Scientist: This site on the antitoxin GhoS, an endoribonuclease, mixes acidic helical surface with lysines and small hydrophobic patches. A binder has to cover those patches without stranding charged groups away from water.

The target sequence is: MSRFTVRVELHNNQPDDYEELHEKMLSAGFIKTITADNSGKTYKLPDAEYNYSSDESKDEVAKKAFEIAKTVRRFPSVLVTQSAGRYWINLRNEE

The starting antibody Fv is: VH: QVQLVQSGAEVKKPGASVKVSCKAFGYTSTDYTMHWVRQAPGQGLEWVGWIFPDSGYRRYAQKFQGRVTMTRDTSISTAYMELSRLRSDDTAVYYCARLDSGPHPLSFSWGQGTMVTVSS VL: DIQMTQSPSSVSASVGDRVTIACQASQYVIDGVNWYQQRPGKAPQLLIYAASRLASGVPSRFSGSGSGTDFTLTINSLQPEDFATYYCQQVLNSPRTFGGGTKLEIK

The predicted pose of the binder on its target:
């Protein structure tokens, strides 16, 4: 099980396109939060970023995110990083 | 362990409106969507629409466009679905369902359902 | 709208049997298919999301497979509590259409 950080950028988007994107991404298991292993506290990722876990390769994850985003707006940009670890400072808590 | 509790059963005449509420109890995230699904007696499931409570953004199945309104009051963790110009084929159980994410597998929490009966 | 064609509409089986339920989307949906179990008089419960991922608390005898347009729910070694109605749903595009359901009955 690998952990991925996924960034999606829509181009020439309409005002609510990111709301549509978020719901579709969430339905596919891409979430906009990250949970700290030691505290169990959940934090909101920066805008346009998703947390995703699977046994898929980073190539497969990127293609899936691209295909999902394409249903919202043509020609999205997608970057996937397979994480060796993640650390954050000053992210907002989710209650 | 989010629990969704819906308002009670309703009996309505054709042409009336109904407003079903769905209140969340327990752990509450700010980043979720609420879906509404209905089931006519003895029939399958039919998706009505969804709302993103944070922004109020919503999308409806075209079949209900113009008759359904989904709203929320985030201060009391409650979502609403209102269906107007009721007809007999709107008789169904109406469910709210919310997508929950955690550190483990995804879950989709469902309310208990609200029976809406439309009869003359 | 994306049509979800579910088959069979009903199946009779015995405790211990293996059952397979199929669902076909009229358009490519990637892996955006959920499977639900609904017991009589109860709300549906999520079993499988993203075609193959087990939802929280779901026994490992349930499995899902497929991508694109053809999807399968498999129940290995049926238990008494598994006799229920099963639905697939595509969740890529609105409206998030359901299949017609498969009623699993005790033989």
């Amino acid at each position: 099980m690998s952990r991925f950080t996924v960034r999606v950028e829509l181009h020439n988007n309409q005002p609510d396109d990111y709301e549509e994107l978020h719901e579709k991404m969430l339905s596919a298991g891409f979430i906009k939060t990250i949970t700290a292993d030691n505290s169990g506290k959940t934090y909101k990722l920066p805008d346009a970023e998703y947390n995703y876990s699977s046994d898929e390769s980073k190539d497969e994850v990127a293609k899936k995110a691209f295909e999902i985003a394409k249903t919202v707006r043509r020609f999205p940009s997608v970057l996937v990083t397979q994480s060796a670890g993640r650390y954050w400072i000053n992210l907002r808590n989710e209650e | 362990q989010v629990q969704l509790v819906q308002s009670g059963a309703e009996v309505k005449k054709p042409g009336a409106s109904v407003k079903v509420s769905c209140k969340a109890f327990g752990y509450t995230s700010t980043d979720y969507t609420m879906h509404w699904v209905r089931q006519a007696p003895g029939q399958g499931l039919e998706w009505v629409g969804w709302i993103f409570p944070d922004s109020g953004y919503r999308r409806y199945a075209q079949k209900f466009q113009g008759r359904v309104t989904m709203t929320r009051d985030t201060s009391i963790s409650t979502a609403y679905m209102e269906l107007s110009r009721l007809r007999s084929d709107d008789t169904a159980v109406y469910y709210c369902a919310r997508l929950d994410s955690g550190p483990h597998p995804l879950s989709f929490s469902w309310g208990q359902g609200t029976m809406v009966t439309v009869s003359s | 709208d994306i049509q979800m064609t579910q088959s069979p509409s009903s199946v009779s089986a015995s405790v211990g049997d293996r059952v397979t339920i199929a669902c076909q989307a009229s358009q490519y949906v990637i892996d955006g298919v959920n499977w639900y179990q609904q017991r009589p008089g109860k709300a549906p419960q999520l079993l499988i999301y993203a075609a193959s991922r087990l939802a929280s608390g779901v026994p490992s005898r349930f499995s899902g497979s497929g991508s694109g347009t053809d999807f399968t729910l498999t129940i290995n070694s049926l238990q008494p509590e598994d006799f229920a109605t099963y639905y697939c749903q595509q969740v890529l595009n609105s409206p998030r259409t359901f299949g017609g359901g498969t009623k699993l009955e005790i033989k």

Colleague: All the structures and binding outcomes we discuss are computed, and none is measured. Numbering runs sequentially along each chain, not by an antibody scheme. Binder residues are marked heavy or light, and all others belong to the target.

Scientist: What happens with light isoleucine 30 to tyrosine and light asparagine 93 to glutamate?

Colleague: Predicted affinity falls sharply, so the starting design remains the current lead. There, light Ile30 rests against target Glu67 and Ile68, and light Asn93 hydrogen-bonds to Lys24. The variant cannot be placed reliably, so its contacts are unknown. Tyrosine may be too bulky here, but either edit could be responsible.

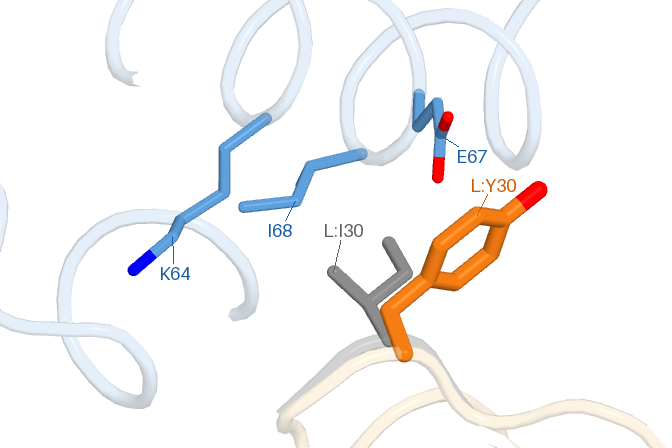
Light isoleucine 30 to tyrosine, overlaid on the earlier pose near target Lys64, Glu67 and Ile68, with the old side chain gray, the new one orange and target residues blue. Here and below, any dashes link polar atoms that lie close in one sampled model; the text follows the consensus of the predictions, so the two can differ.

Scientist: And light arginine 53 to asparagine with light arginine 96 to aspartate?

Colleague: Predicted affinity is far lower, and the current lead stays. Light Arg53 hydrogen-bonds to target Tyr52 and the Ser53 backbone and pairs with Glu56, while light Arg96 forms a salt bridge with Glu23. No dependable pose emerges for the variant. Removing both positive charges and putting an acid near Glu23 is plausibly costly.

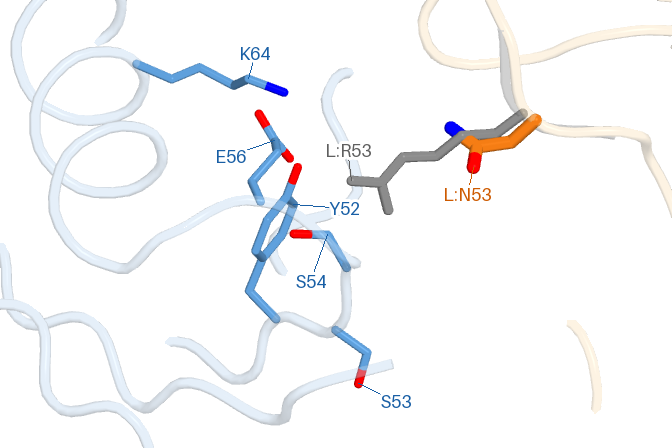
Light arginine 53 to asparagine, overlaid on the earlier pose near target Tyr52, Ser53 and Glu56.

Scientist: What about light glycine 32 to methionine?

Colleague: The modelled interface improves, and this variant becomes the current lead. The glycine, in CDR-L1, makes no lasting contact, whereas methionine lies against target Lys24, Ser27, Ala28 and Ile68. Its flexible, nonpolar side chain probably fills vacant space between the helices. Elsewhere, heavy Ser101 gains contact with Leu26 and a backbone hydrogen bond to target Thr33.

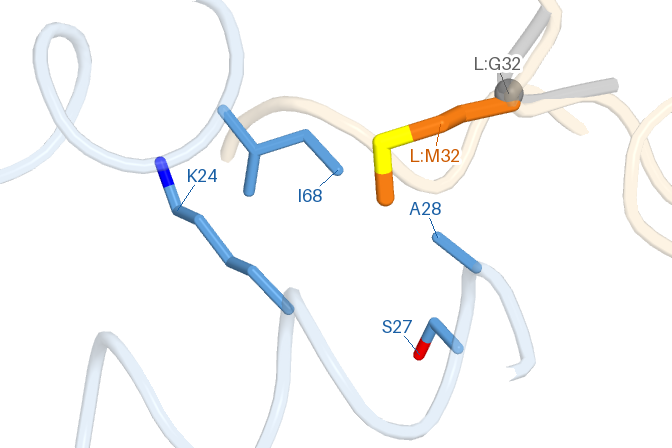
Light glycine 32 to methionine, with target Lys24, Ser27, Ala28 and Ile68.

Scientist: In CDR-H3, how do heavy serine 101 to alanine and heavy proline 103 to glutamate fare?

Colleague: Predicted affinity is about the same, so neither is kept. Alanine still touches target Leu26 but lacks the bond to Thr33, and glutamate gives up proline's contact with Thr42 without finding a steady partner. Those lost contacts seem to matter little.

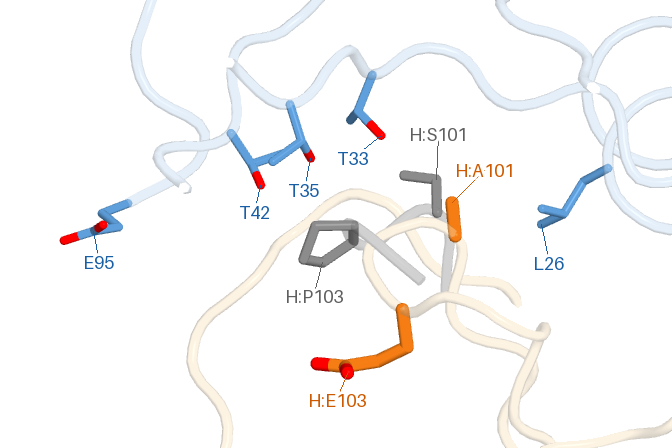
Heavy serine 101 to alanine and proline 103 to glutamate, with target Leu26, Thr33 and Thr42.

Scientist: Suppose we take heavy phenylalanine 52 to methionine and light aspartate 31 to asparagine?

Colleague: The modelled interface holds level, and the current lead stands. In CDR-H2, methionine extends phenylalanine's contact with target Glu19 to His22 and Glu23. Asparagine touches Lys64 but cannot make aspartate's salt bridge. Heavy Trp50 also loses Glu20, and light Met32 loses Ser27. Gains and losses may cancel.

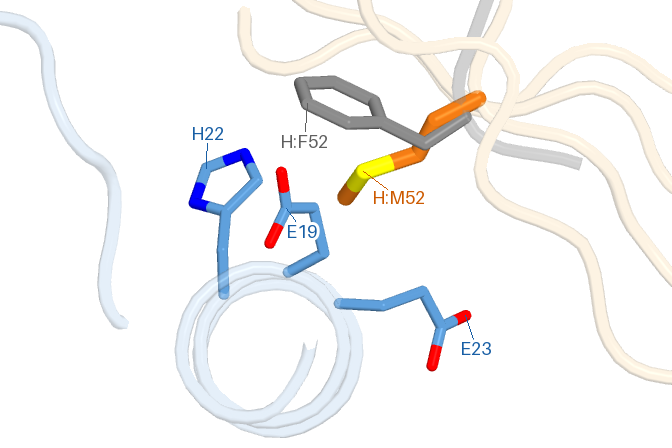
Heavy phenylalanine 52 to methionine, with target Glu19, His22 and Glu23.

Scientist: What does heavy serine 101 to alanine do alone?

Colleague: Predicted affinity hardly moves, and the edit is dropped. The residue trades target Leu26 and the bond to Thr33 for contact with Ile31, while heavy Thr30 gains a backbone hydrogen bond to Glu94. The serine hydroxyl appears dispensable.

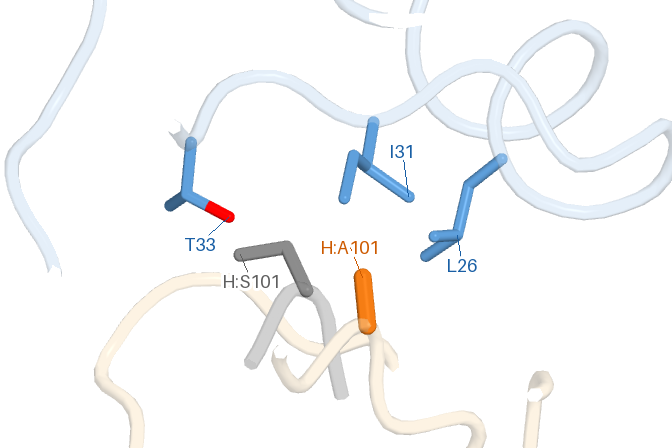
Heavy serine 101 to alanine, with target Leu26, Ile31 and Thr33.

Scientist: And heavy serine 55 to threonine, in CDR-H2?

Colleague: There is no real change in predicted affinity, so serine stays. Threonine remains against target Glu19 without serine's hydrogen bond, and heavy Ser101 loses its bond to target Thr33. Such bonds may be worth little where water competes for the same partners.

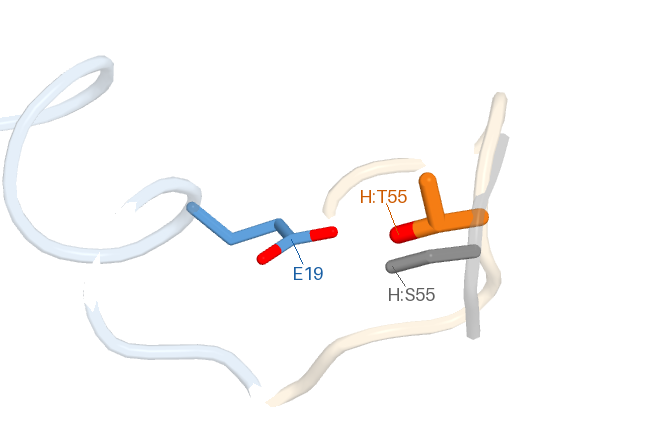
Heavy serine 55 to threonine, with target Glu19.

Scientist: How about heavy arginine 59 to isoleucine with heavy leucine 106 to tyrosine?

Colleague: Predicted affinity stays level, and neither carries forward. Isoleucine only grazes target Glu20, arginine's salt-bridge partner, and heavy Tyr57 loses its hydrogen bond to that glutamate. The new tyrosine keeps leucine's contact with Leu26 and adds Ser27, while heavy Asp31 pairs with Lys44. These changes could offset each other.

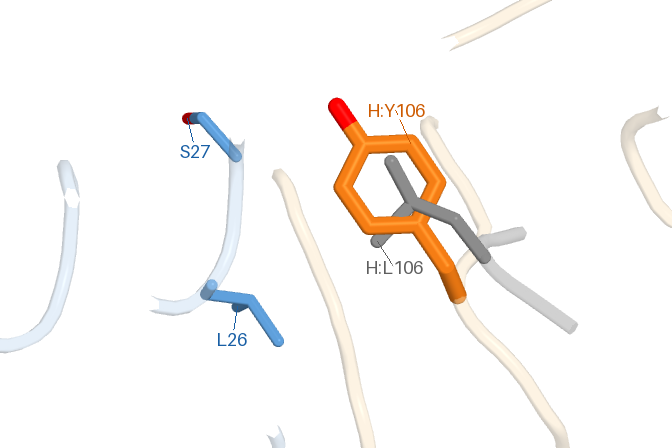
Heavy leucine 106 to tyrosine, with target Leu26 and Ser27.

Scientist: What comes of heavy phenylalanine 52 to methionine with heavy tyrosine 57 to alanine?

Colleague: Predicted affinity rises, and both edits join the current lead. Methionine touches target Glu23 as well as Glu19. Alanine keeps tyrosine's contacts with Asp16 and Glu19, though not its hydrogen bond to Glu20. Salt bridges appear from heavy Asp31 to Lys44 and from heavy Arg59 to Asp17, while heavy Ser101 and light Tyr28 lose hydrogen bonds. Trimming both rings may let CDR-H2 settle more comfortably against the helix, but neither edit is tested alone.

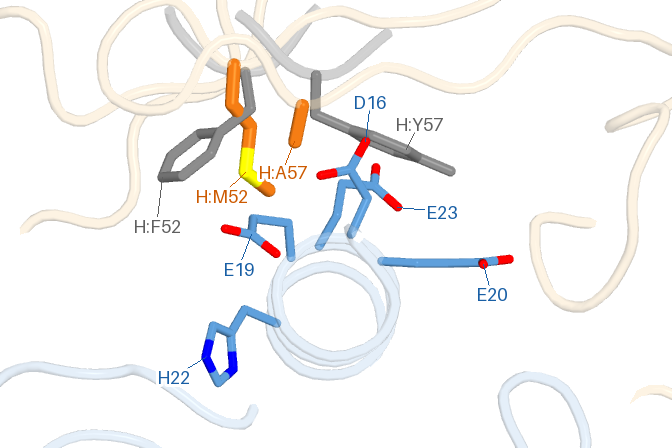
Heavy tyrosine 57 to alanine and phenylalanine 52 to methionine, with target Asp16, Glu19, Glu20 and Glu23.

Scientist: And heavy threonine 33 to valine with heavy histidine 104 to tyrosine?

Colleague: Predicted affinity is higher, making this the current lead. Valine, in CDR-H1, sits against target Glu23 just as threonine does. In CDR-H3, histidine has no stable partner, but tyrosine lies against Gly29, Ile31 and Ser53 and hydrogen-bonds to the backbones of Gly29 and Ser53. Light Tyr28 regains its bond to Glu67, while heavy His35 loses its bond to Glu23. Tyrosine's longer reach is a plausible explanation, although the gain belongs to the pair.

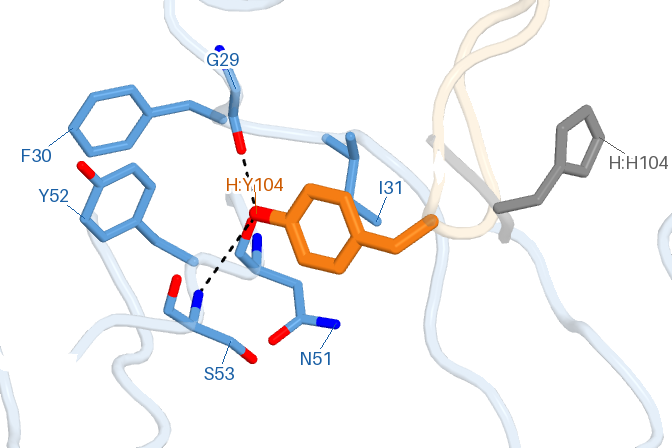
Heavy histidine 104 to tyrosine, with target Gly29, Ile31 and Ser53.

Scientist: What about heavy tyrosine 104 to histidine with light arginine 53 to aspartate?

Colleague: The modelled interface deteriorates, so the current lead is retained. Histidine keeps the contact and hydrogen bond with target Gly29 but misses Ile31 and Ser53. Aspartate loses arginine's hold on Tyr52 and Ser53, and the bridge from heavy Asp31 to Lys44 goes too. Both edits withdraw contacts around Ser53, so both may contribute.

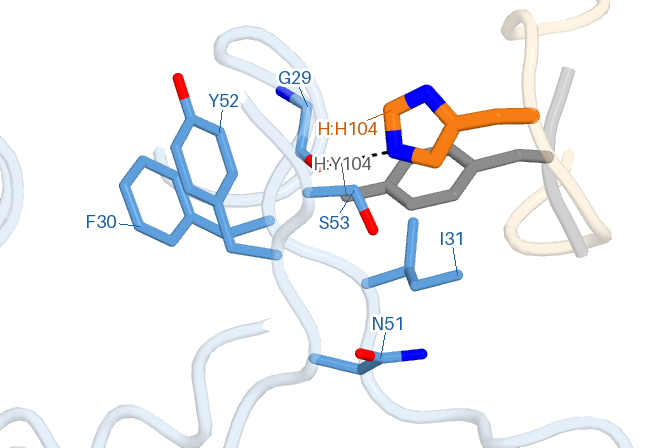
Heavy tyrosine 104 to histidine, with target Gly29, Ile31 and Ser53.

Scientist: How do heavy histidine 35 to lysine and heavy glycine 102 to serine compare?

Colleague: They leave predicted affinity much as it is, and neither is adopted. Lysine turns histidine's contact with target Glu23 into a salt bridge, while serine, like glycine, merely brushes Ile31 and Thr33. Heavy Asp31 loses its bridge to Lys44. That loss, or the cost of stripping water from lysine, may absorb any benefit.

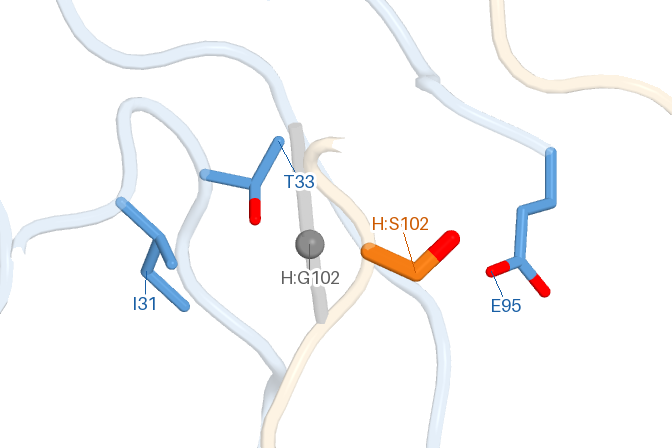
Heavy glycine 102 to serine, with target Ile31, Thr33 and Glu95.

Scientist: And heavy proline 103 to leucine with heavy tyrosine 104 to histidine?

Colleague: Predicted affinity falls, and the current lead stands. Leucine loses proline's contact with target Thr42 and only skims Ile31. Histidine holds none of tyrosine's contacts with Gly29, Ile31 or Ser53, and heavy Asp31 again loses its bridge to Lys44. This fits a useful role for tyrosine, though removing a rigid proline could also loosen the loop.

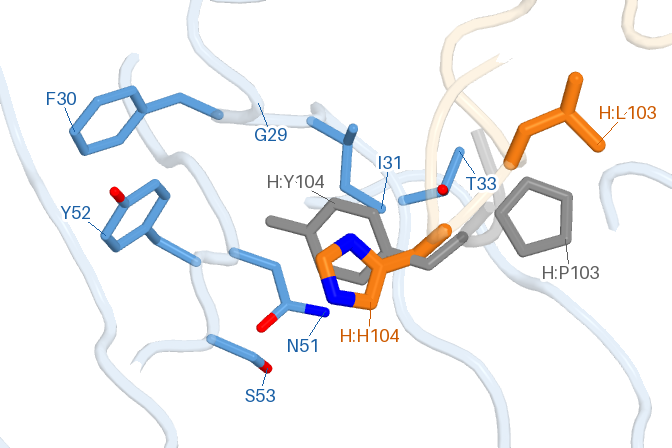
Heavy tyrosine 104 to histidine and proline 103 to leucine, with target Gly29, Ile31 and Ser53.

Scientist: What follows from light tyrosine 28 to glutamine and light arginine 96 to lysine?

Colleague: The modelled interface is about as good as before, and the edits are set aside. Glutamine loses tyrosine's packing and hydrogen bond with target Glu67, while lysine preserves the CDR-L3 salt bridge to Glu23. Heavy Ser101 regains its bond to target Thr33, and light Met32 touches Ser27 again. Either positive side chain seems to serve opposite Glu23.

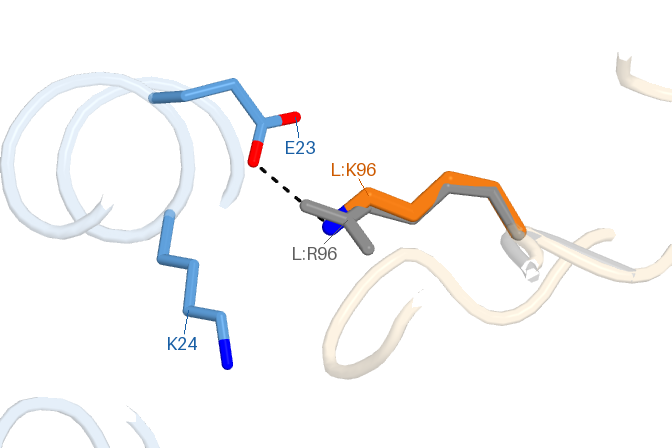
Light arginine 96 to lysine, with target Glu23 and Lys24.

Scientist: What if heavy serine 55 to threonine and heavy serine 101 to alanine come together?

Colleague: Predicted affinity is essentially unchanged, so both serines remain. Threonine touches target Glu19 as serine does. Heavy Ser101 now bonds to Lys32 backbone to backbone, and alanine does likewise, presumably because that bond needs no particular side chain.

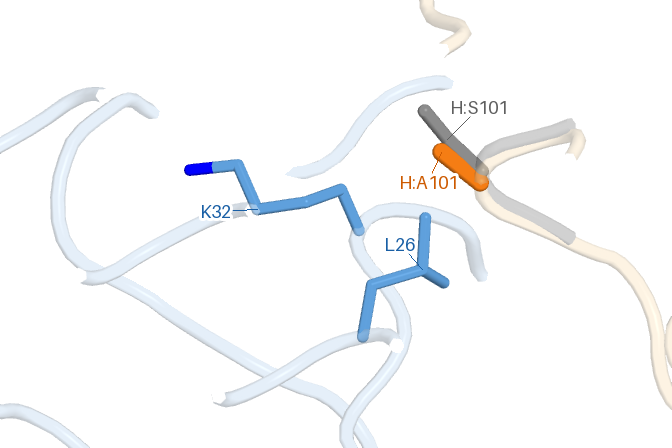
Heavy serine 101 to alanine, with target Leu26 and Lys32.

Scientist: And heavy serine 55 to threonine alone, on the current lead?

Colleague: Predicted affinity holds steady, and the edit is not kept. Either residue rests against target Glu19, so the extra methyl group apparently adds nothing useful.

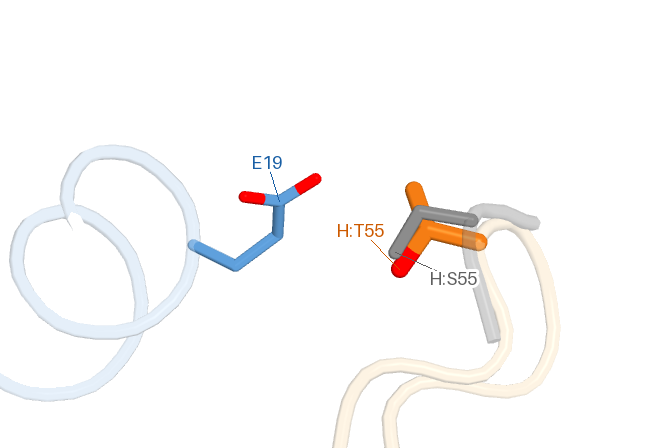
Heavy serine 55 to threonine, beside target Glu19.

Scientist: How about light arginine 53 to asparagine with light leucine 92 to proline?

Colleague: The modelled interface deteriorates severely, and the current lead stays. Asparagine loses arginine's contacts with target Tyr52 and Ser53. Proline keeps the backbone hydrogen bond to Lys24 but loses leucine's contact with Thr71. Further off, heavy Tyr104 loses its bond to Ser53, light Tyr28 its bond to Glu67, and light Val91 its contact with Ser27. Asparagine may be too short, and proline may distort CDR-L3, but their shares cannot be separated.

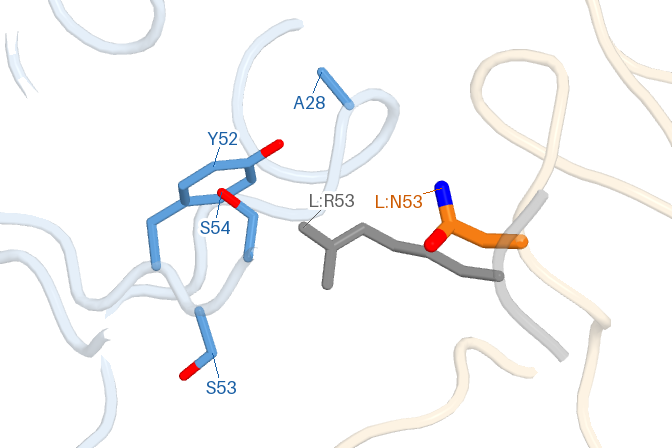
Light arginine 53 to asparagine, with target Ala28, Tyr52, Ser53 and Ser54.

Scientist: Which design comes out best overall?

Colleague: The current lead, whose predicted affinity is far higher than the starting design's. It carries light glycine 32 to methionine and, on the heavy chain, threonine 33 to valine, phenylalanine 52 to methionine, tyrosine 57 to alanine and histidine 104 to tyrosine.

Its sequence is: VH: QVQLVQSGAEVKKPGASVKVSCKAFGYTSTDYVMHWVRQAPGQGLEWVGWIMPDSGARRYAQKFQGRVTMTRDTSISTAYMELSRLRSDDTAVYYCARLDSGPYPLSFSWGQGTMVTVSS VL: DIQMTQSPSSVSASVGDRVTIACQASQYVIDMVNWYQQRPGKAPQLLIYAASRLASGVPSRFSGSGSGTDFTLTINSLQPEDFATYYCQQVLNSPRTFGGGTKLEIK

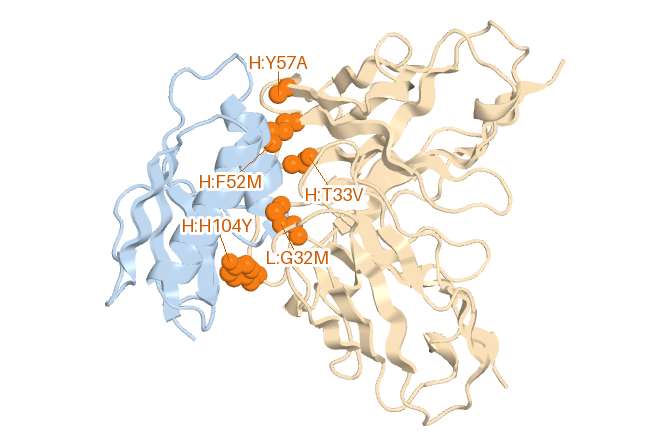
The whole final complex, with the target pale blue, the binder pale orange and side chains that differ from the start as orange spheres.

Scientist: So what does this target want from a binder?

Colleague: The predictions most clearly favor a nonpolar side chain, methionine, at light 32 against target Lys24, Ala28 and Ile68. Along the acidic helix, they favor flexible heavy Met52 together with small heavy Ala57. Around target Ser53, they favor long side chains that both pack and hydrogen-bond to backbone: light Arg53 and heavy Tyr104, the latter introduced alongside heavy Val33. They also suggest keeping a positive charge at light 96, facing Glu23. Apart from light Met32, these preferences rest on paired edits.

Conservative swaps at heavy 55 and 101 bring no predicted gain, and a new salt bridge does not guarantee one. The changes to avoid, each seen with a second edit in variants of lower predicted affinity, are shortening light Arg53, returning heavy Tyr104 to histidine, an acid at light 96, proline at light 92, and light Tyr30 combined with light Glu93.